# Shaping a minibinder against a STAS/SEC14 domain

A lone methionine sat in a loop beside an otherwise helical patch of the target, a STAS/SEC14 domain-containing protein from Actinomycetes. A 90-residue minibinder faced this patch with its beta strands. All the structures and binding outcomes described here were computed, and none was measured.

The target sequence: MAEFVDWADWPLLEVRTGDLSAHEARTVVAQALRQALDRGEPFAAVVEIPQVPVRRPRMRGTVEHVRLVKELRPGLAERCRGLVVVMPAHALHDNTKTIRAGAKIWGCPTFAVDDLARARAWARDQLSASASVPPRAASRRIHG

The starting binder: SMEKKLLRRFVKRIVKILERKNYKVEKIKEEEDDNGILVAHNLIFKETGDPSRLTVVLDLLKKTIEVFLFDYEGNEIYYEYSIKKLLEQE

The predicted pose of the binder on its target:
């Protein structure tokens, strides 16, 4: 578990499950997101999904997926500033409808990309954008 | 509750539509907790035997009925319906 979850750049969370089965990845991602939510502060997450191509998945795990959405969404809506999934280019194409629905499904801003560096950059931008909301205060420019 | 009865009618309506479209529909699971109800079904397209999964969720926090359809190619198709709007249509 610790091998796949990287907290070093918190509040940017990285979950690297590219070498895992779909079932193992779901377990690792679920546990990482639960732990992130337990920390109680805003964060962003980069999730690398399994690289083994399963173009037509079995119906196994679909109920578990919906349970996870139902469980995590309230917390993610409140504390996750961005959730980005790293997947191969062909998976981006094959999952267009799911990707478009991501924010409604998870309750927070979502993105999908085929490049880890771009995913990290997007996630950091989401953290910076939410942190830069200024307090309501009048300010004036004053010159010397 | 009123929301639970609405979910039951909604699911019954979707199942009837799917049966008319030549699907065999079998409920496989129903789960209830403080935040809502999840109802899952196996779907089999009768002409091909292709499997898919329909999961309908009553979400009391979001005040929605949600439809997660996992088709035979692995696509997740999501629809969201406001409980308030659904009740106004009755």
């Amino acid at each position: 578990m610790a091998e796949f979850v990287d907290w070093a750049d918190w509040p940017l969370l990285e979950v690297r499950t590219g070498d895992l089965s779909a079932h193992e990845a779901r377990t690792v991602v679920a546990q990482a997101l639960r732990q992130a939510l337990d920390r109680g502060e805003p964060f962003a997450a980069v999730v690398e999904i399994p690289q083994v191509p399963v173009r037509r998945p079995r119906m196994r795990g679909t109920v578990e997926h919906v349970r996870l959405v139902k469980e995590l969404r309230p917390g993610l809506a409140e504390r996750c500033r961005g959730l980005v999934v790293v997947m191969p280019a062909h998976a981006l194409h094959d999952n267009t409808k799911t990707i478009r629905a991501g924010a409604k499904i998870w309750g927070c801003p979502t993105f999908a990309v085929d490049d880890l560096a771009r995913a990290r950059a997007w996630a950091r931008d989401q953290l910076s954008a939410s942190a830069s909301v200024p307090p309501r205060a009048a300010s004036r420019r004053i010159h010397g | 509750s009123m929301e639970k009865k609405l979910l039951r009618r909604f699911v019954k309506r979707i199942v009837k539509i799917l049966e008319r479209k030549n699907y065999k529909v079998e409920k496989i699971k129903e789960e209830e907790d403080d935040n809502g109800i999840l109802v899952a079904h196996n779907l089999i397209f009768k002409e091909t035997g292709d499997p898919s999964r329909l999961t309908v969720v009553l979400d009391l926090l979001k005040k929605t009925i949600e439809v997660f359809l996992f088709d035979y190619e692995g696509n997740e198709i999501y629809y969201e319906y406001s409980i308030k709007k659904l009740l106004e249509q009755e």

Each design was made from the baseline, meaning the best binder up to that point, and was compared with it.

1. The mutations were K to R at position 29, S to K at position 52 and N to A at position 75. Binder K29 lay near the target's like-charged R67, while S52 and N75 grazed target M59 and D94, respectively. The predicted effect on binding was strongly negative. No reliable bound arrangement emerged, so there were no new contacts to explain the loss.

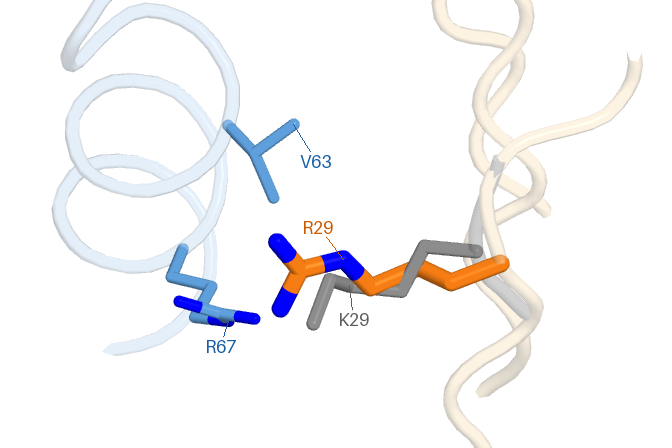
K to R at position 29, with the old side chain in gray, the new one in orange, and target V63 and R67 in blue. Here and below, any dashes link polar atoms that lie close in one sampled model; the text goes by what most predictions agree on, which may be fewer bonds.

2. This design tried N to D at position 35, I to Q at position 37 and F to H at position 70. Binder N35 brushed target K70, I37 had no lasting contact, and F70, on strand 4, rested against target T62, H65 and V66. Modelled binding dropped sharply. The binder could not be placed with confidence. A polar ring may have suited that patch poorly, though the other mutations could also have been responsible.

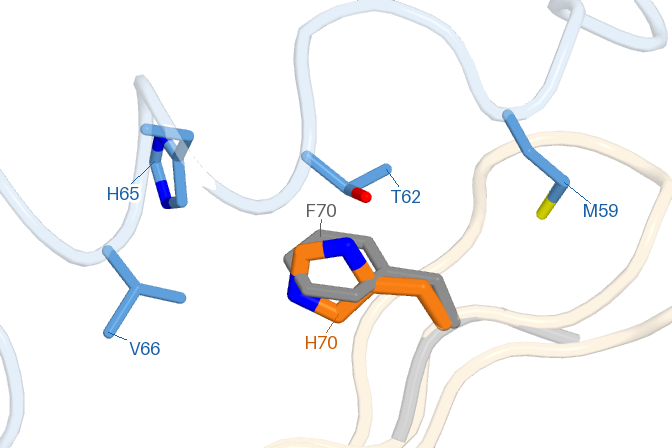
F to H at position 70, beside target M59, T62, H65 and V66.

3. Next came D to L at position 59 and L to M at position 61. Binder D59 formed a salt bridge with target R73, and L61 just reached target P74. The computed effect on binding was highly detrimental, and the docking was uncertain. Leucine could not pair with arginine's charge, which was one plausible cause.

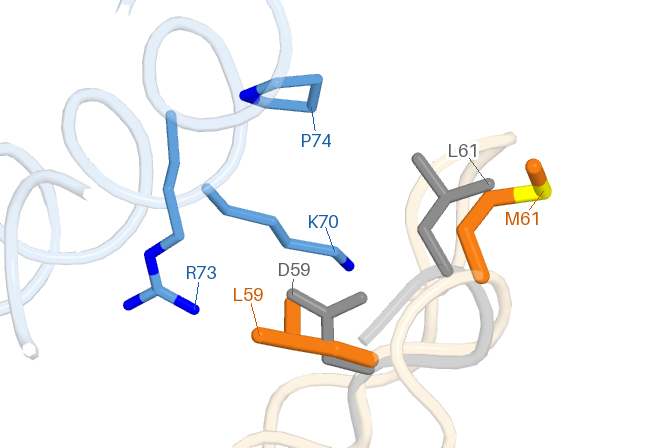
D to L at position 59 and L to M at position 61, near target K70, R73 and P74.

4. This design looked at T to V at position 55, K to R at position 62 and E to I at position 76. Binder T55 touched target V66, K62 hydrogen-bonded to the target's K104 backbone near target R73, and E76 bonded to target H65 and T98. The predicted call was much reduced binding. The binder shifted, with V55 still on target V66 and I76 against target H65 and T98. Binder R62 now pressed on target R73, so repulsion may have contributed.

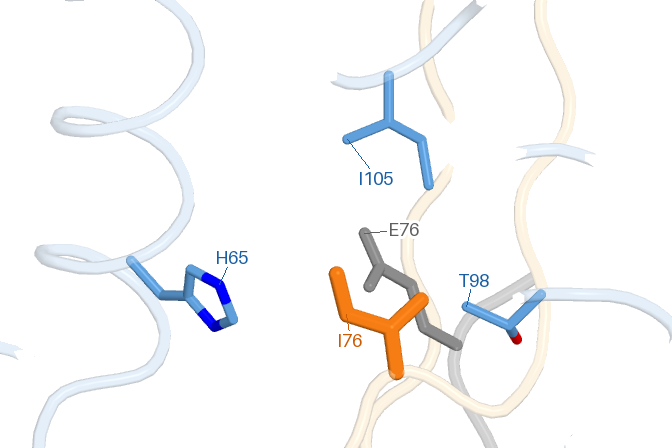
E to I at position 76, with target H65, T98 and I105.

5. F to I at position 70 replaced the ring that lay across target T62, H65 and V66. The mutation was expected to weaken binding. The binder moved, and isoleucine only skimmed target T62. Being hydrophobic was apparently not enough here, probably because a smaller, branched side chain could not cover the same surface.

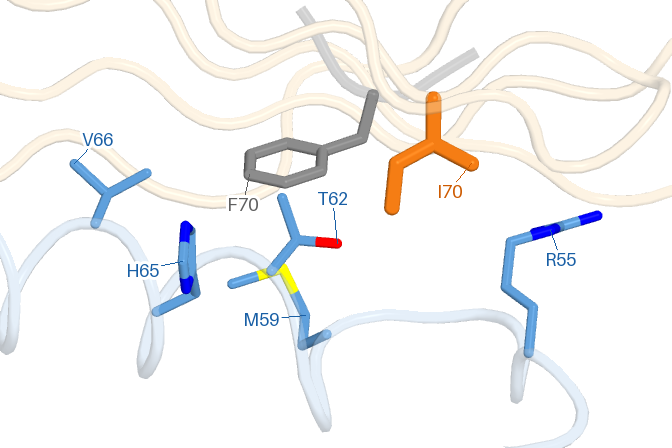
F to I at position 70, facing target T62, H65 and V66.

6. The mutations were G to Y at position 36, G to M at position 74 and N to Y at position 75. Neither glycine had a regular partner on the target, and binder N75 lightly touched target D94. The modelled effect on binding was strongly negative. No dependable complex was predicted. Glycine permits unusual backbone shapes, so bulky replacements may have strained the binder's sheet.

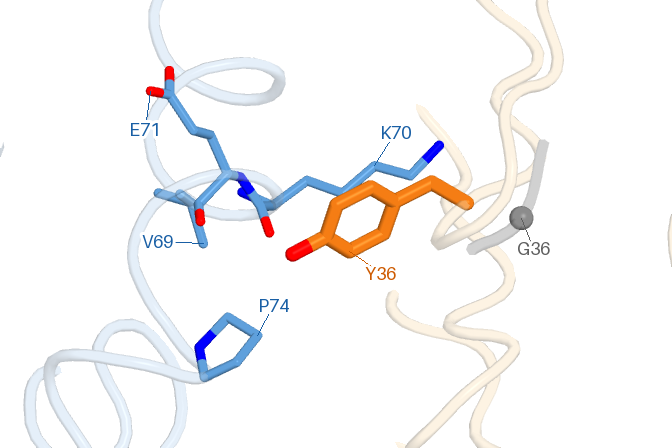
G to Y at position 36, near target V69, K70, E71 and P74.

7. This design tried I to E at position 37, a strand 2 residue with no persistent target contact. Predicted binding fell steeply, and the binder's placement was unresolved. The contacts did not explain this, although the isoleucine may have supported the binder's own fold.

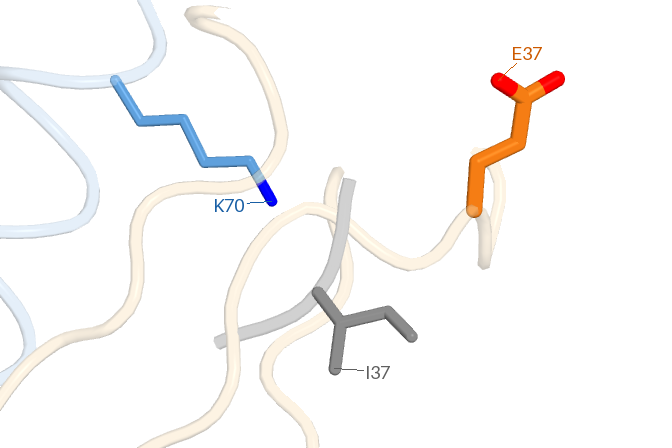
I to E at position 37, with target K70.

8. Next were E to R at position 73 and E to I at position 76. Binder E73, in a loop, grazed target R55, while E76, on strand 5, hydrogen-bonded to target H65 and, through the backbone, T98. The computed effect on binding was favorable, and both mutations entered the baseline. In a shifted pose, binder R73 formed a salt bridge with target D94, and I76 lay against target H65 and T98, keeping the backbone bond. Binder N75 also engaged target D94, N95 and T98. Since I76 had appeared in design 4 too, it evidently did not guarantee a gain.

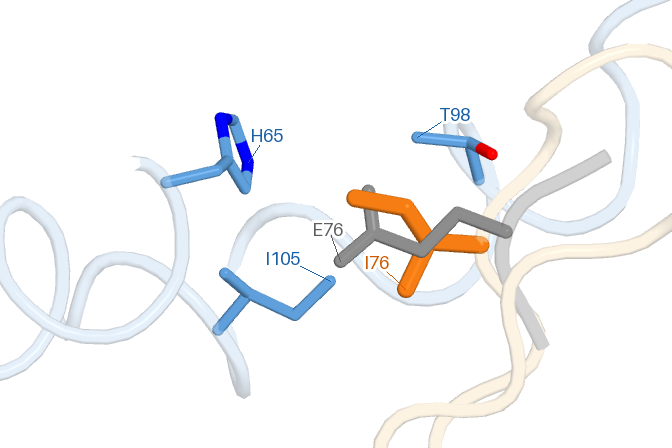
E to I at position 76, among target H65, T98 and I105.

9. This design looked at R to M at position 53, F to S at position 70 and I to D at position 76. Binder R53 hydrogen-bonded to target T62 and the M59 backbone, F70 covered target T62, H65 and V66, and I76 touched target H65 and T98. The predicted call was reduced binding. Binder M53 made no such hydrogen bonds, S70 merely brushed target G61, and the links to target D94 disappeared. A new salt bridge from D76 to target R60 seemingly could not compensate.

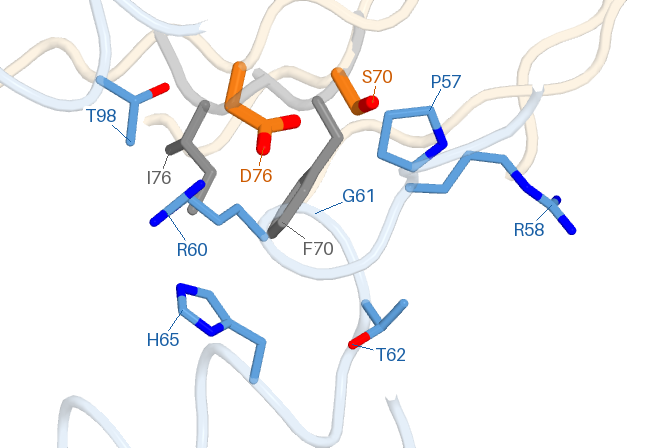
I to D at position 76 and F to S at position 70, with target R60, G61, T62, H65 and T98.

10. P to V at position 51 came with F to I at position 68 and F to Q at position 70. Binder P51 skimmed target R56 and M59, F68 sat on target V66 and V69, and F70 spanned target T62, H65 and V66. The set was expected to weaken binding greatly. No trustworthy pose emerged, plausibly because both rings facing that target helix were gone.

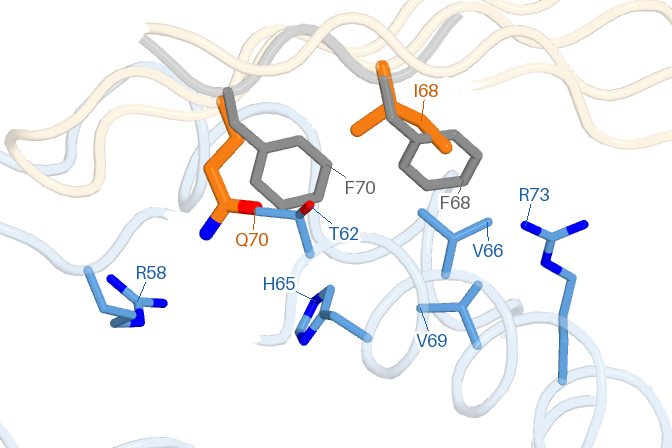
F to Q at position 70 and F to I at position 68, opposite target T62, H65, V66 and V69.

11. The only mutation was N to D at position 75. The asparagine touched target N95 and hydrogen-bonded to target T98 and the D94 backbone. The predicted effect on binding was positive, and D75 was carried forward. Aspartate nestled against target N95 and K97, bonding to the K97 and T98 backbone and to the T98 side chain, while binder I76 left target H65. A carboxylate accepts hydrogen bonds well, which likely suited the backbone NH groups there.

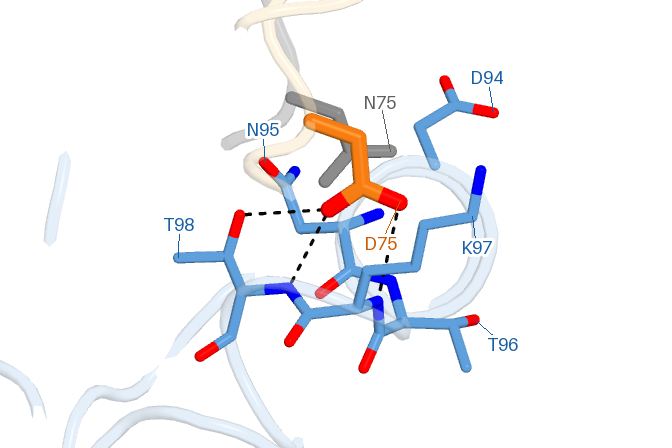
N to D at position 75, beside target D94, N95, K97 and T98.

12. This design tried Y to D at position 78, where the tyrosine leaned on target K104 and I105. Modelled binding dropped heavily, and no clear docking was found. Despite the nearby lysine's positive charge, this spot seemed to need a broad packing surface more than a small acid.

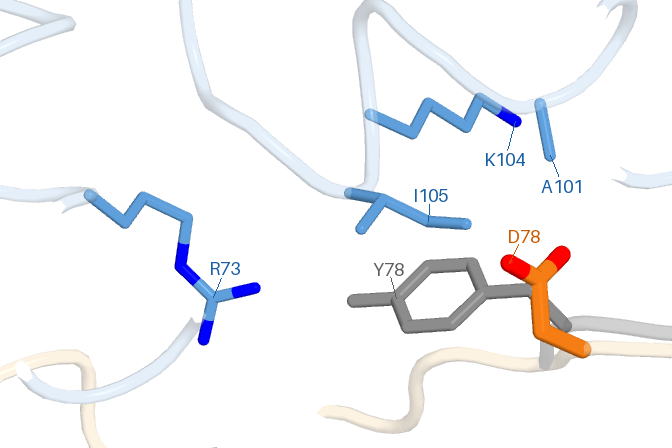
Y to D at position 78, near target A101, K104 and I105.

13. Next came M to E at position 2, T to V at position 55 and K to E at position 62. Binder M2 had no stable target contact, T55 touched target V66, and K62 lay near the positive target R73. The computed effect on binding was favorable, and all three joined the baseline. Binder V55 stayed on target V66, and neither new glutamate held a contact. Binder D59 switched its salt bridge from target R73 to K70, which binder E66 also engaged, while binder R73 lost its bridge to target D94. Relief of repulsion at position 62 was a plausible cause, but it was never isolated.

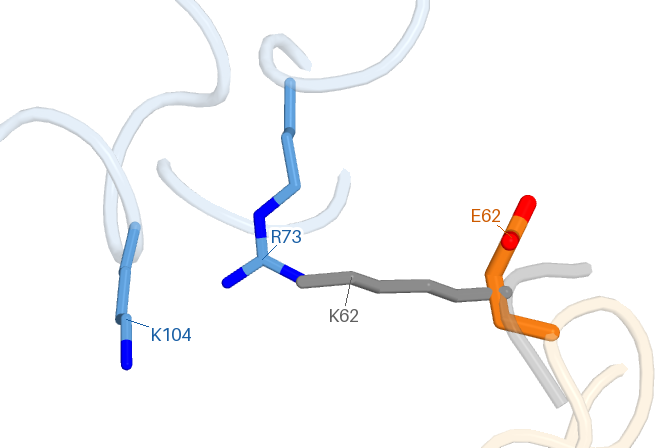
K to E at position 62, with target R73 and K104.

14. This design looked at R to Q at position 53, F to W at position 68 and D to N at position 75. Binder R53 contacted target M59 and T62, F68 covered target V66 and V69, and D75 bonded to target K97 and T98. The prediction was weaker binding. Binder Q53 kept the same partners and W68 additionally reached target I105, but N75 only rested on target N95. The hydrogen bonds lost there seemed the likeliest cost.

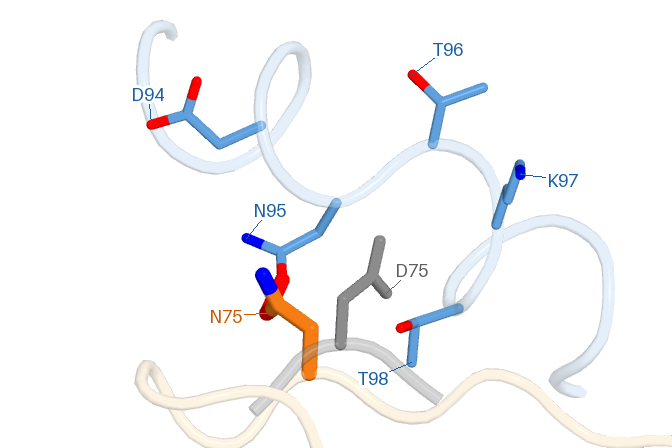
D to N at position 75, alongside target N95, K97 and T98.

15. V to T at position 55, R to E at position 73 and D to N at position 75 restored starting residues. Binder V55 touched target V66, R73 sat near the like-charged target K97, and D75 bonded to the target's K97 and T98 backbone. The reversions were expected to weaken binding. Binder T55 kept its contact, E73 grazed target P57, and N75 bonded to target T98 and the D94 backbone. Undoing design 11 probably contributed.

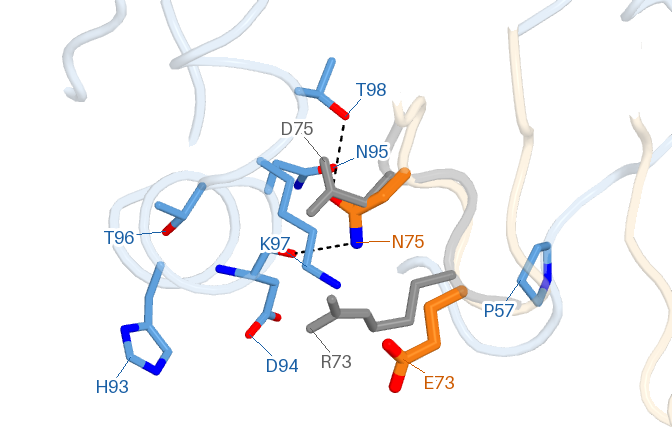
D to N at position 75 and R to E at position 73, with target P57, D94, K97 and T98.

16. The mutations were R to F at position 53 and D to Y at position 75. Binder R53 lay on target M59 and bonded to T62, while D75 engaged target N95, K97 and T98. The modelled effect on binding was strongly negative. The binder shifted, placing F53 along target P57, R58, M59 and T62, and Y75 against target D94 and N95. The added packing apparently did not replace the hydrogen bonds lost at both positions.

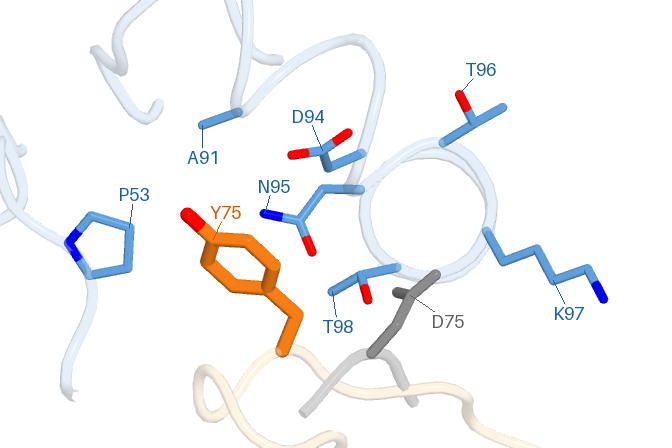
D to Y at position 75, near target D94, N95, K97 and T98.

17. This design tried D to K at position 34 and D to N at position 75. Binder D34, in a loop, had no consistent target partner, whereas D75 bonded to the target's K97 and T98 backbone. Predicted binding dropped. Binder K34 found no partner either, and N75 bonded to target T98 and the D94 backbone. This mirrored design 11, again suggesting that aspartate's backbone bonds were the more useful ones.

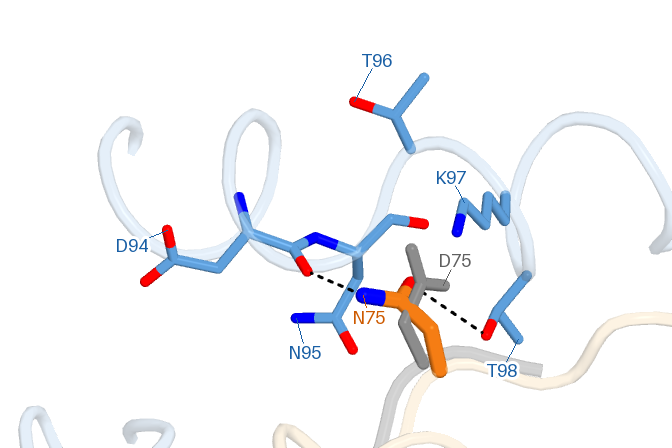
D to N at position 75, facing target D94, N95, K97 and T98.

18. Next were F to Q at position 70, D to S at position 75 and I to W at position 76. Binder F70 covered target M59, T62, H65 and V66, D75 engaged target N95, K97 and T98, and I76 touched target T98. The computed effect on binding was highly detrimental. In an altered pose, Q70 bonded to target T62, S75 bonded to target N95 and the D94 backbone, and W76 spread onto target T62, H65 and V66. A ring supplied from the neighboring strand seemingly could not offset the other changes.

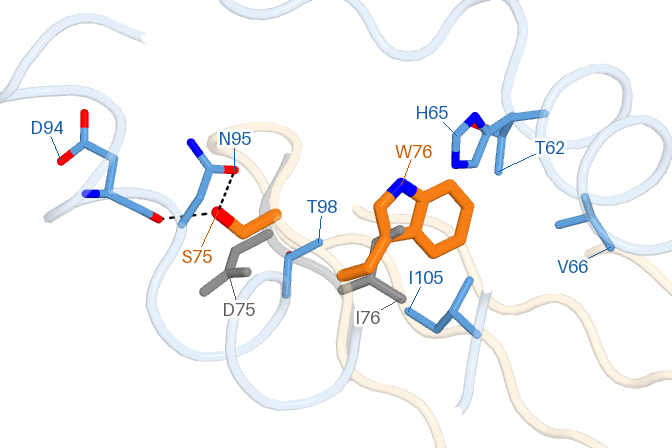
I to W at position 76 and D to S at position 75, with target T62, H65, V66, D94, N95 and T98.

19. This design looked at R to K at position 73, where the binder's arginine lay near target K97. The predicted call was essentially unchanged binding, so the baseline stayed. Lysine formed a salt bridge with target D94, and binder L38 regained contact with target V66. That bridge therefore appeared to be worth little in this setting.

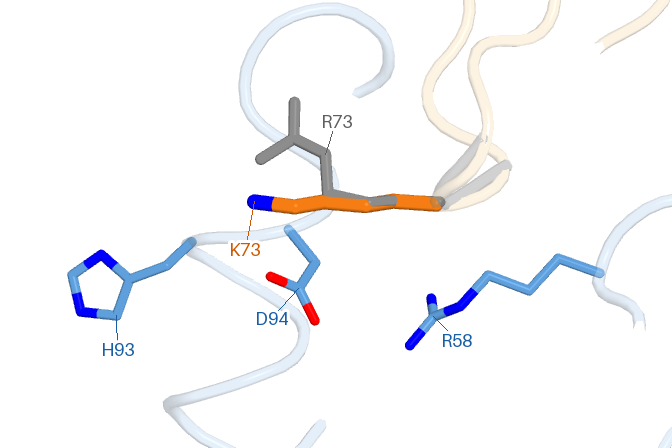
R to K at position 73, near target R58, H93 and D94.

The best binder overall was design 13, which had a confidently modelled interface and far better predicted binding than the start. It carried R73 and I76 from design 8, D75 from design 11, and its own E2, V55 and E62.

The final binder: SEEKKLLRRFVKRIVKILERKNYKVEKIKEEEDDNGILVAHNLIFKETGDPSRLVVVLDLLEKTIEVFLFDYRGDIIYYEYSIKKLLEQE

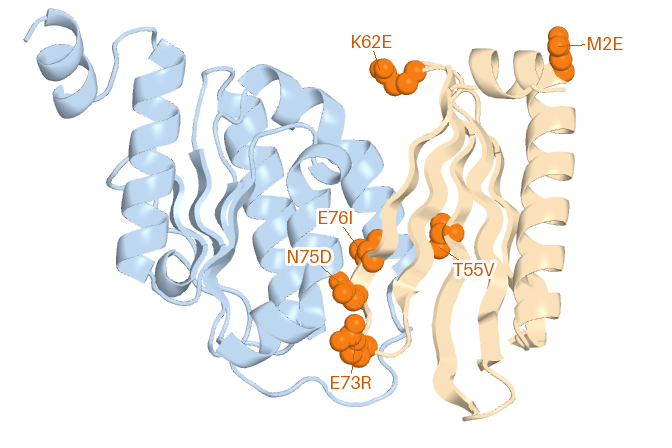
The whole final complex, with the target in pale blue, the binder in pale orange, and side chains that differ from the start as orange spheres.

For this target, the predictions favored an aromatic center. Binder F70 covered target M59, T62, H65 and V66, with F68 and V55 also meeting target V66, while binder Y78 lay on target K104 and I105. Single mutations supported keeping the rings at positions 70 and 78, whereas position 68 was only changed alongside others.

Around that center, the predictions favored well-placed polar groups. The clearest case was aspartate at binder position 75, bonded to the target's K97 and T98 backbone. The best design also kept a hydrogen-bonding R53 against target T62, a backbone bond from I76 to target T98, and acids at positions 31, 59 and 66 facing target R67, K70 and R73, although their separate contributions were untested. Binder position 73 accepted arginine or lysine about equally.

The predictions argued against removing the central rings, replacing binder D75, or putting glutamate in place of binder I37. More tentatively, they favored keeping positive charge off binder position 62, next to the target's R73.